# Designing a minibinder against a coiled coil domain-containing protein

The target, a coiled coil domain-containing protein from Pseudomonadota (possibly just one domain of it): MDEKNAYRQKLEARLDQWRADIDKLQAKANEASADARLEYEKQIEKLRGLQQEAREKLEKLDQAGGEAWKDLKSGIEKAWDDLGAAVKSASERFG

The starting binder, 81 residues long: SEEEEVLEFFRVIIKIMYAFLEIILRLLDEKAKKSGGEEEKEEVREIKSQLIRIKRSVDKIGEELDEAEEIIDELKERDDQ

Co-folded model of the target and the binder:
């Protein structure tokens, strides 16, 4: 499997993880007060739209994204990892 | 061009990160207001500090994307000449 396909699979796995995190946030929004729930539902809907837009753009990316973007990809992946860890910590404490 | 499409994809990724940060920071603020214990408030403060550092990292990535787009636009103008 070449590097471009491996990166694409990693991005798809992260988008799936974000879908799961969105589902957790929606469950928390359902527990909030009526006013807070409406605001969370709006934000979750925006996240779902952005997730779909990311999947569509990723599908359009052909052989691109090779070595020229390596530093940018590394920075994004570190921020994703850090965000995932923080979301997990917050989720455990919200419960 | 393909370079522009890659940049736009990364901008959507950044938008997703900002949206998550906004939601989680709001939830942490609500929990801190309702917290009665000092230990729980300190835990919320720690996670909030992590999220703020992540936001600064995302801000820097956005600046790098802006700079890359400017370079690509300049090269595109030369190649079109």
């Amino acid at each position: 499997m070449d590097e471009k396909n491996a990166y694409r699979q990693k991005l798809e796995a992260r988008l799936d993880q974000w879908r799961a995190d969105i589902d957790k946030l929606q469950a928390k929004a359902n527990e909030a007060s009526a006013d807070a729930r409406l605001e969370y539902e709006k934000q979750i809907e925006k996240l779902r739209g952005l997730q779909q837009e990311a999947r569509e753009k990723l599908e359009k990316l052909d052989q691109a994204g090779g070595e020229a973007w390596k530093d940018l990809k590394s920075g994004i992946e570190k921020a994703w990892d850090d965000l995932g860890a923080a979301v997990k910590s917050a989720s455990e404490r919200f419960g | 061009s393909e370079e522009e499409e890659v940049l736009e994809f990364f901008r959507v990724i950044i938008k997703i990160m900002y949206a998550f940060l906004e939601i989680i920071l709001r939830l942490l603020d609500e929990k801190a207001k309702k917290s009665g214990g000092e230990e729980e408030k300190e835990e919320v403060r720690e996670i909030k500090s992590q999220l703020i550092r992540i936001k600064r990292s995302v801000d820097k990535i956005g600046e790098e994307l802006d700079e890359a787009e400017e370079i690509i636009d300049e090269l595109k103008e030369r190649d079109d000449q």

The site is a long, largely hydrophobic face of the target's helices, running from Trp69 past Trp18 and Trp80 to Tyr40 and Phe94. The binder lays two helices along it: the first includes positions 2 to 34, the second positions 43 to 68. All structures and changes in binding described here are computed, not measured.

Substitutions are always in the binder. Each mutant is made from the running best, initially the starting binder, and its substitutions are dropped unless it takes over that role.

## Mutant 1

What happens with Glu2 to Lys, Phe9 to Leu, Phe20 to His and Ala68 to Val?

Result: Predicted affinity falls. Phe9 reaches target Leu11, Ala54, Lys57, Leu58 and Leu61, whereas leucine keeps only Ala54. His20 gives up target Asp21, Ile22 and Leu25, though it finds Leu83. Losing the two phenyl rings probably outweighs the closer contacts at positions 2 and 68.

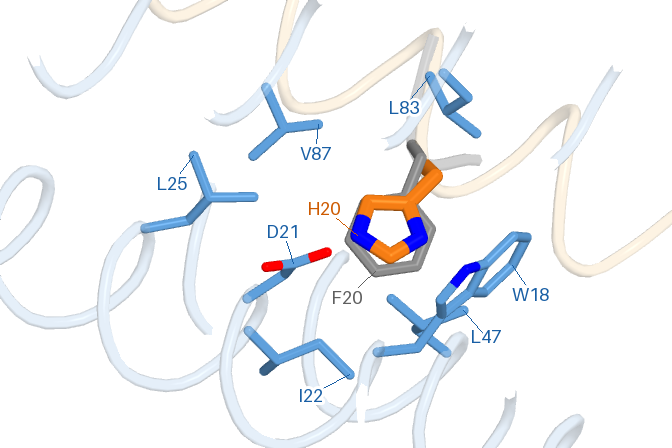
Phe20 to His near target Trp18, Ile22 and Leu47, with the old side chain gray, the new one orange and target residues blue. Only one of the repeated predictions is pictured each time, with dashes for its possible hydrogen bonds; the description keeps to bonds found in a majority of the models.

## Mutant 2

How does the binder respond to Glu2 to Asp, Phe20 to Gln, Ile23 to Val and Glu30 to Arg?

Result: Binding is predicted to weaken sharply. Gln20 and Val23 both lose target Leu25 and Leu47. Arg30 adds a salt bridge to target Glu39 and a hydrogen bond to Tyr40, apparently too little to repay the lost hydrophobic contact.

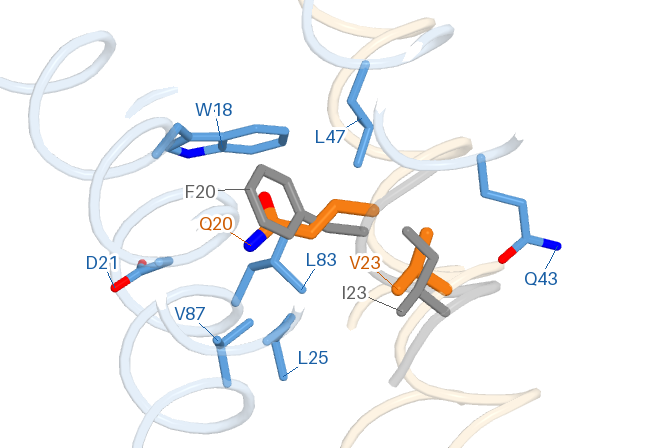
Phe20 to Gln and Ile23 to Val beside target Trp18, Leu25 and Leu47.

## Mutant 3

What follows from Glu5 to Tyr, Phe10 to Tyr, Ile23 to Thr and Ile54 to Val?

Result: The mutant is predicted to bind more weakly. Tyr10 keeps its neighbors and adds a hydrogen bond to target Tyr7, while Tyr5 and Val54 change little. The smaller, polar Thr23 loses target Gln43 and Leu47, a plausible cost.

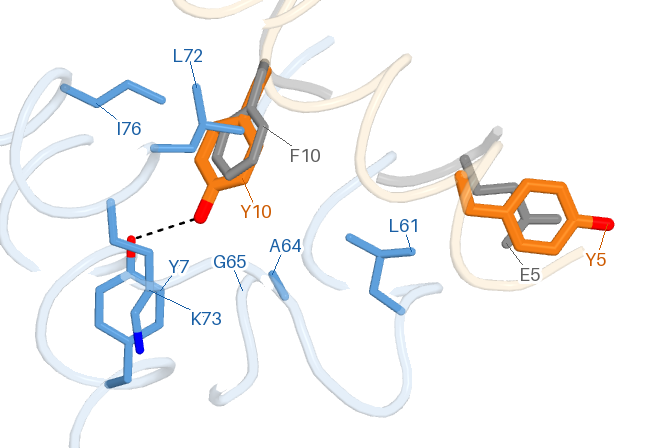
Phe10 to Tyr and Glu5 to Tyr with target Tyr7, Leu61 and Leu72.

## Mutant 4

How do Lys15 to Tyr, Met17 to Tyr, Phe20 to Ile and Ala68 to Met fare together?

Result: Predicted affinity drops steeply. The binder cannot be placed reliably, so the new contacts are unknown. Met17 sits among target Trp18, Ile76, Ala79, Trp80 and Leu83, where a rigid tyrosine may not fit, and Phe20's ring is gone too.

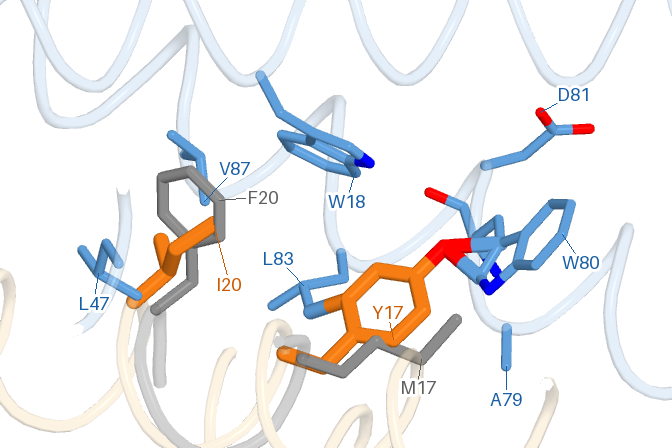
Met17 to Tyr and Phe20 to Ile near target Trp18, Trp80 and Leu83.

## Mutant 5

What is the effect of Val12 to Lys, Met17 to Asp, Ile23 to His and Ile24 to Glu?

Result: Much weaker binding is predicted, and no dependable bound structure emerges. Hydrophobic residues along the first helix all become polar or charged. Burying acids beside target Trp80 and Val87 would likely be costly, since charges must shed water to get there.

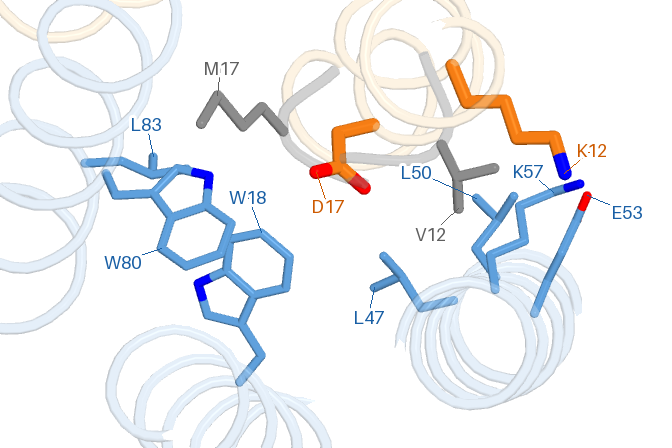
Met17 to Asp and Val12 to Lys, laid onto the earlier design's pose, with target Trp18, Lys57 and Trp80.

## Mutant 6

What comes of Glu2 to Lys, Glu3 to Val, Phe10 to Tyr and Ile13 to Thr?

Result: These are predicted to weaken binding, despite a salt bridge from Lys2 to target Asp62 and a hydrogen bond from Tyr10 to target Tyr7. Thr13 still meets target Trp18 and Trp80, but its hydroxyl may suit them poorly. The binder's Val6, Val12 and Ala19 also lose contacts.

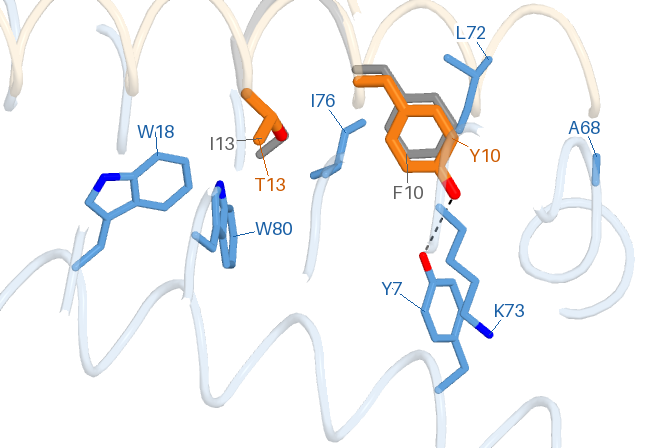
Phe10 to Tyr and Ile13 to Thr with target Tyr7, Trp18 and Trp80.

## Mutant 7

How does binding change with Leu27 to Gln and Gln50 to Tyr?

Result: Predicted affinity declines. Leu27 lies against target Tyr40 and Phe94, and glutamine retains only Tyr40. That loss seems to matter more than Tyr50's closer fit against target Ala86.

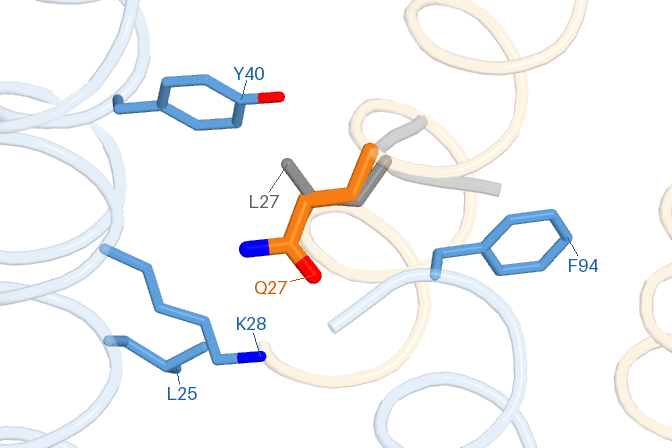
Leu27 to Gln beside target Tyr40 and Phe94.

## Mutant 8

What do Glu2 to Lys and Ile23 to Tyr do?

Result: The pair is predicted to weaken binding. Tyr23 trades target Leu47 for Tyr40, and Lys2 pairs with target Asp62. With contacts also gained elsewhere, the cause is unclear.

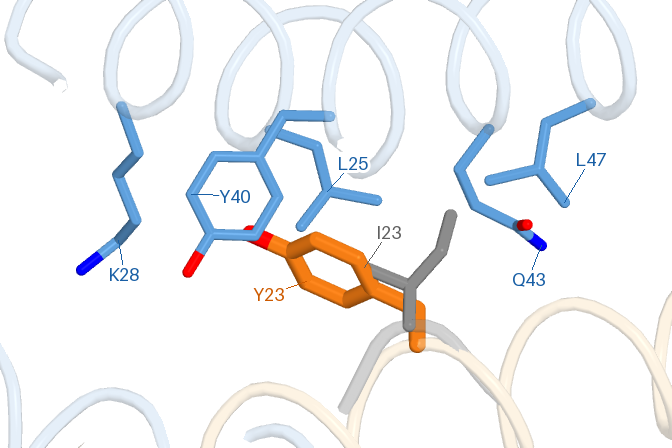
Ile23 to Tyr among target Leu25, Tyr40 and Leu47.

## Mutant 9

What happens with Glu8 to His, Met17 to Gln, Lys31 to Glu and Ile47 to Gln?

Result: Predicted affinity rises, and this mutant becomes the running best. Gln17 touches less of the target than methionine, but stays against Trp80 and Leu83 and hydrogen-bonds to the backbone of Ile76. Gln47 hydrogen-bonds to target Ser89, while His8 and Glu31 keep much the same contacts. Neutral amides that find partners may explain the gain, though no substitution is tested alone.

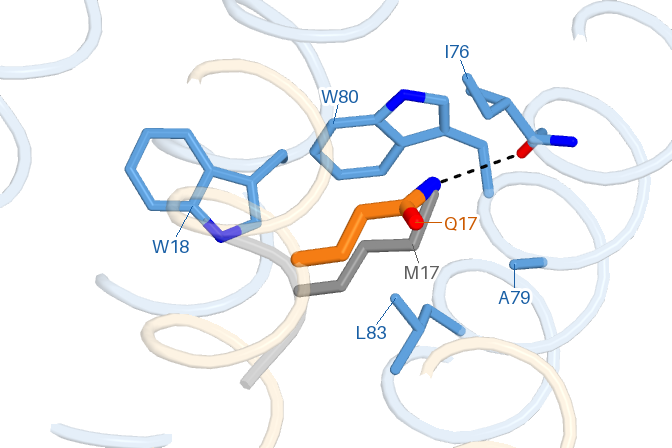
Met17 to Gln among target Ile76, Trp80 and Leu83.

## Mutant 10

How does the running best respond to Phe20 to Leu and Gln47 to Val?

Result: Predicted affinity falls a long way. Leu20 keeps target Trp18 but exchanges Ile22 and Val87 for Leu47. Val47 cannot hydrogen-bond to target Ser89 and only grazes Ala90. Either change could be responsible.

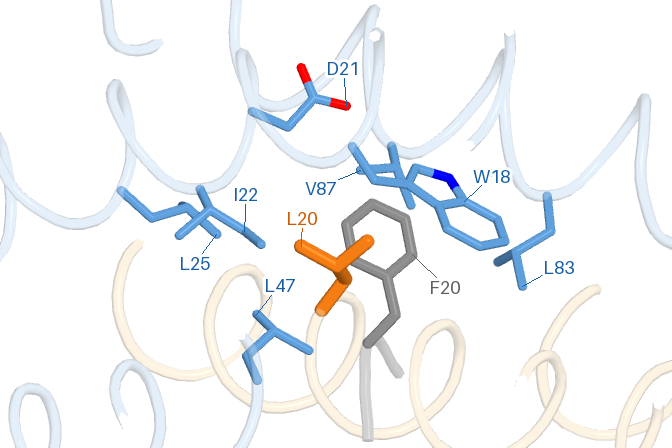
Phe20 to Leu near target Trp18, Ile22 and Val87.

## Mutant 11

What follows from Glu2 to Tyr, Phe10 to Ile, Ile16 to Phe and Leu27 to Ala?

Result: The mutant is predicted to bind far more weakly, and its placement is uncertain. It removes Phe10's ring from target Trp69, Leu72, Lys73 and Ile76 and shortens position 27. It also adds bulk by target Leu50 and Trp80, so both gaps and crowding are possible.

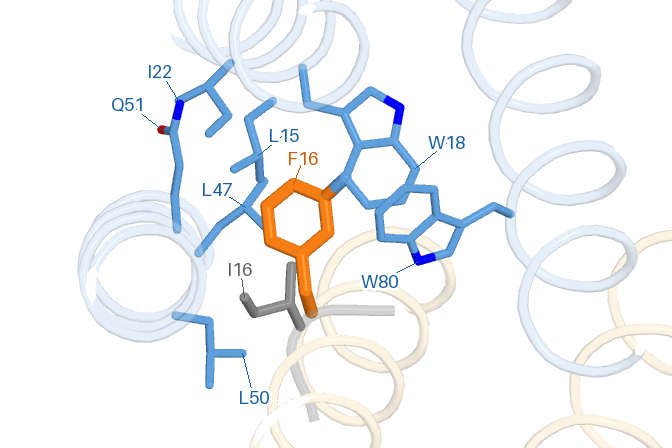
Ile16 to Phe with target Trp18, Leu50 and Trp80.

## Mutant 12

What is the effect of Leu21 to Ala and Ile24 to Val?

Result: Binding is predicted to weaken. Both shorter side chains pull back, Ala21 from target Leu83 and Val24 from target Val87. These positions appear to need their length to reach the opposing helix.

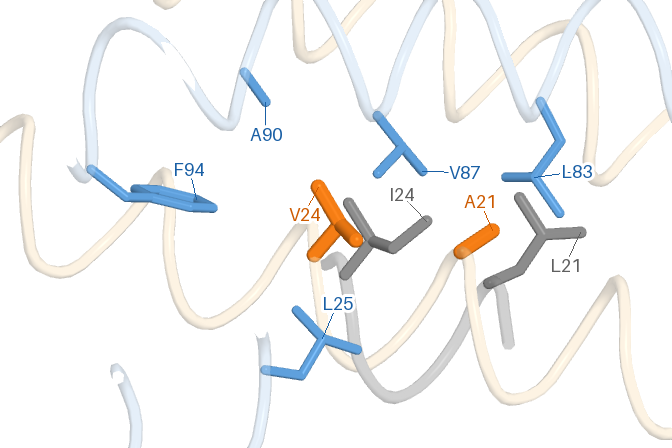
Ile24 to Val and Leu21 to Ala facing target Leu83 and Val87.

## Mutant 13

How do Glu64 to Ile and Leu65 to Phe fare?

Result: A large fall in affinity is predicted. Both new side chains rest against target Leu72, and Phe65 also reaches Ile76. Meanwhile the binder's Phe10 loses Leu72, and Phe9 and Ile13 lose target Tyr7 and Leu11 respectively. The second helix may be displacing the first.

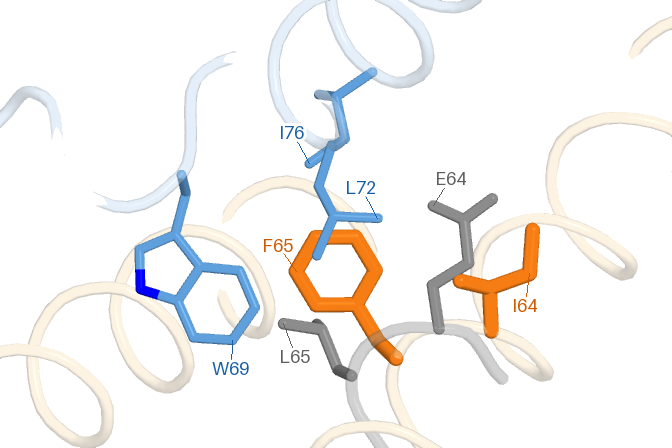
Leu65 to Phe and Glu64 to Ile beside target Trp69, Leu72 and Ile76.

## Mutant 14

What comes of Glu3 to Asp and Gln50 to Arg?

Result: The pair is predicted to strengthen binding and joins the running best. Asp3 hydrogen-bonds to target Trp69, which glutamate only brushes. Arg50 lies more closely against target Ala86, and the binder's Lys34 gains a salt bridge to target Glu31. These additions at the edges plausibly help because the core is largely undisturbed.

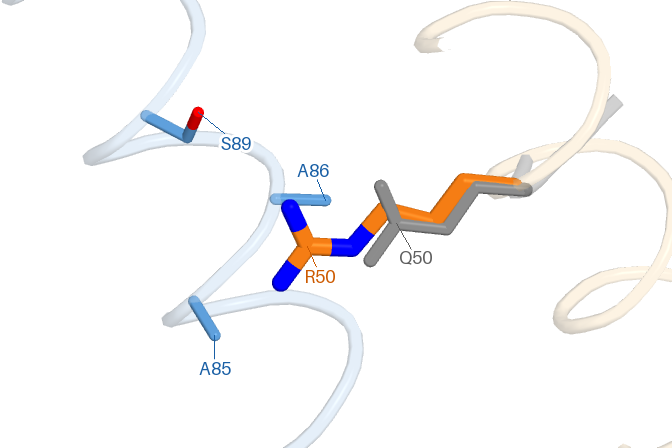
Gln50 to Arg near target Ala85, Ala86 and Ser89.

## Mutant 15

How does binding change with Ile23 to Leu and Leu27 to Met?

Result: Predicted affinity goes down. Leu23 swaps target Ile22 for Leu25 and Ile44, and Met27 reaches target Ala29, Tyr40 and Phe94. Farther along, the binder's Val6, His8 and Phe9 lose contacts, suggesting that local gains unsettle the rest of the helix.

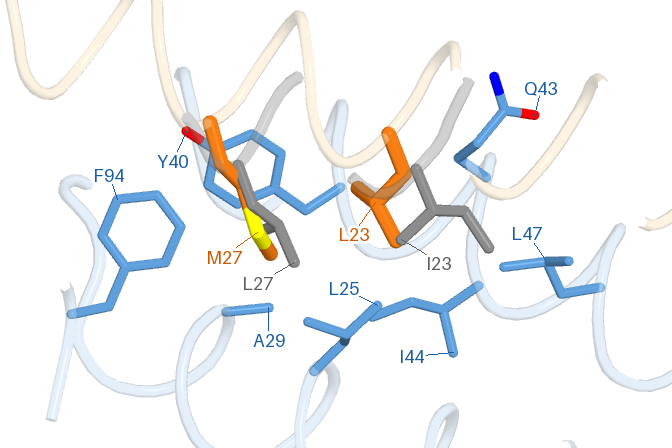
Ile23 to Leu and Leu27 to Met among target Leu25, Tyr40 and Phe94.

## Mutant 16

What do Ile16 to Tyr, Ile24 to Val, Glu31 to Asp and Leu51 to Met do?

Result: They are predicted to weaken binding greatly. Tyr16 hydrogen-bonds to the backbone of target Trp18 but leaves Trp80, and Val24 loosens from target Ile22 and Val87. Asp31 trades target Phe94 for a salt bridge to Arg93, while Met51 meets target Ala86 and Val87. The ring at position 16 may be too bulky, though it is not isolated.

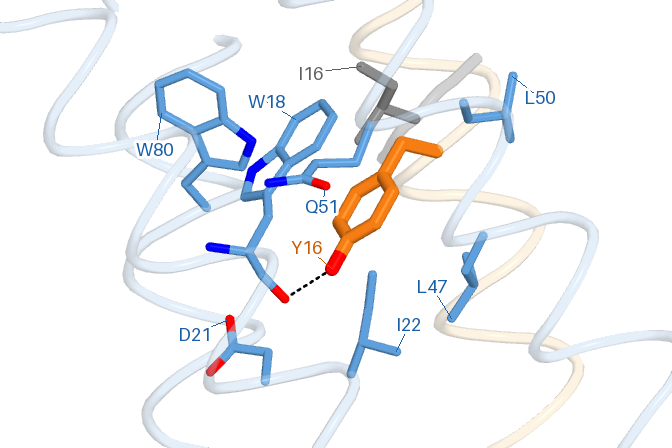
Ile16 to Tyr among target Trp18, Leu47 and Trp80.

## Mutant 17

What happens with Asp3 to Lys, Gln47 to Leu, Arg50 to Lys and Ile54 to Val?

Result: Predicted affinity drops sharply, and the binder shifts on the target. The hydrogen bonds to target Trp69 and Ser89 disappear, Lys50 leaves target Ala86, and Val54 loses target Leu83. Together these contacts may hold the helices in register.

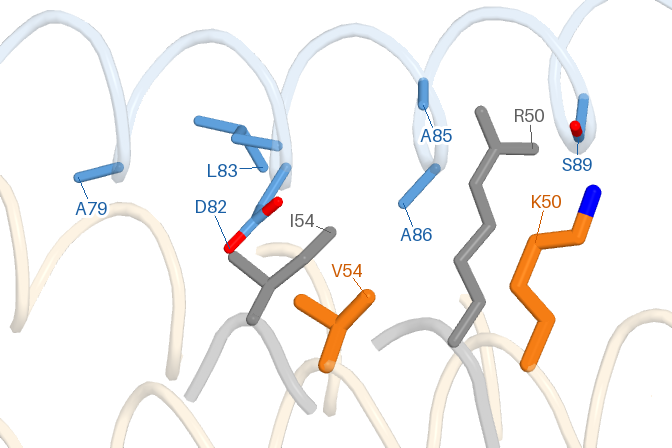
Ile54 to Val and Arg50 to Lys with target Asp82, Leu83 and Ala86.

## Mutant 18

What follows from Phe9 to Ile, Phe10 to Leu, Phe20 to Tyr and Val44 to Ser?

Result: Far weaker binding is predicted, with no trustworthy arrangement of the complex. Positions 9 and 10 lose their rings, and position 20 gains a hydroxyl in a hydrophobic pocket. Ser44 puts another hydroxyl where valine meets target Phe94. Any of these could contribute.

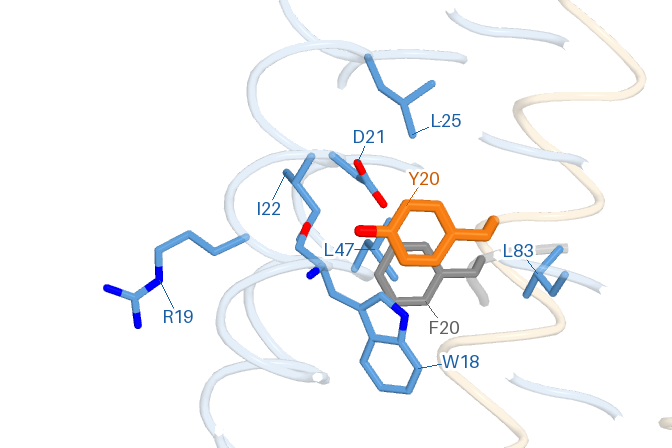
Phe20 to Tyr near target Trp18, Ile22 and Leu47.

## Mutant 19

What is the effect of Leu27 to Met and Ser57 to Arg?

Result: Predicted affinity falls. Met27 gains target Lys28, Tyr40 and Phe94 while leaving Gln26, and Arg57 newly reaches target Lys78 and Ala79. As in mutant 15, the binder's Val6, His8 and Phe9 lose contacts, which points tentatively to Met27. Arg57 may also be repelled by Lys78.

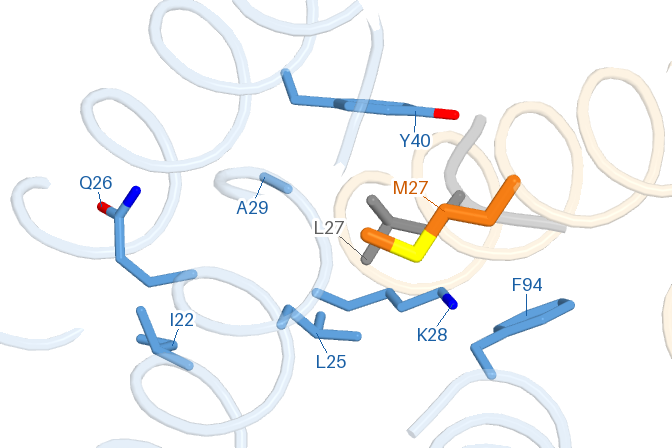
Leu27 to Met among target Leu25, Tyr40 and Phe94.

## The overall best

Mutant 14 is the overall best: SEDEEVLHFFRVIIKIQYAFLEIILRLLDEEAKKSGGEEEKEEVREQKSRLIRIKRSVDKIGEELDEAEEIIDELKERDDQ

It carries Glu3 to Asp, Glu8 to His, Met17 to Gln, Lys31 to Glu, Ile47 to Gln and Gln50 to Arg. It is predicted to bind more strongly than the starting binder, with a confidently modelled interface.

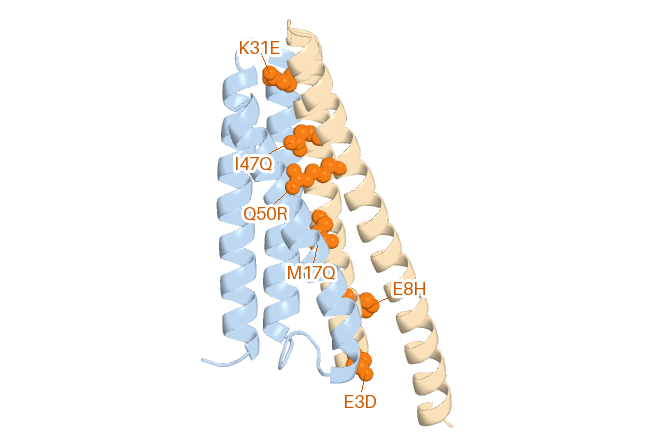
The whole final complex, with the target pale blue, the binder pale orange and side chains that differ from the start as orange spheres.

## What this target wants

Because the substitutions come in groups, each preference is an inference. The predictions favor a hydrophobic first helix with phenylalanine at positions 9, 10 and 20, facing target Leu58 and Leu61, Leu72 and Ile76, and Trp18 and Ile22 respectively. Around these they favor isoleucine at 13, 16, 23 and 24 and leucine at 21 and 27, with Ile54 and Leu65 supporting from the second helix.

They also favor polar side chains that find a partner: Asp3 with target Trp69, Gln17 with the backbone of target Ile76, and Gln47 with target Ser89, alongside Arg50 against target Ala86.

They disfavor replacing the phenylalanines, shortening the aliphatic core or burying charges in it, and adding rings at 16, 17, 23 or 65. Extra contacts in one spot often bring no predicted gain when the rest of the interface loosens.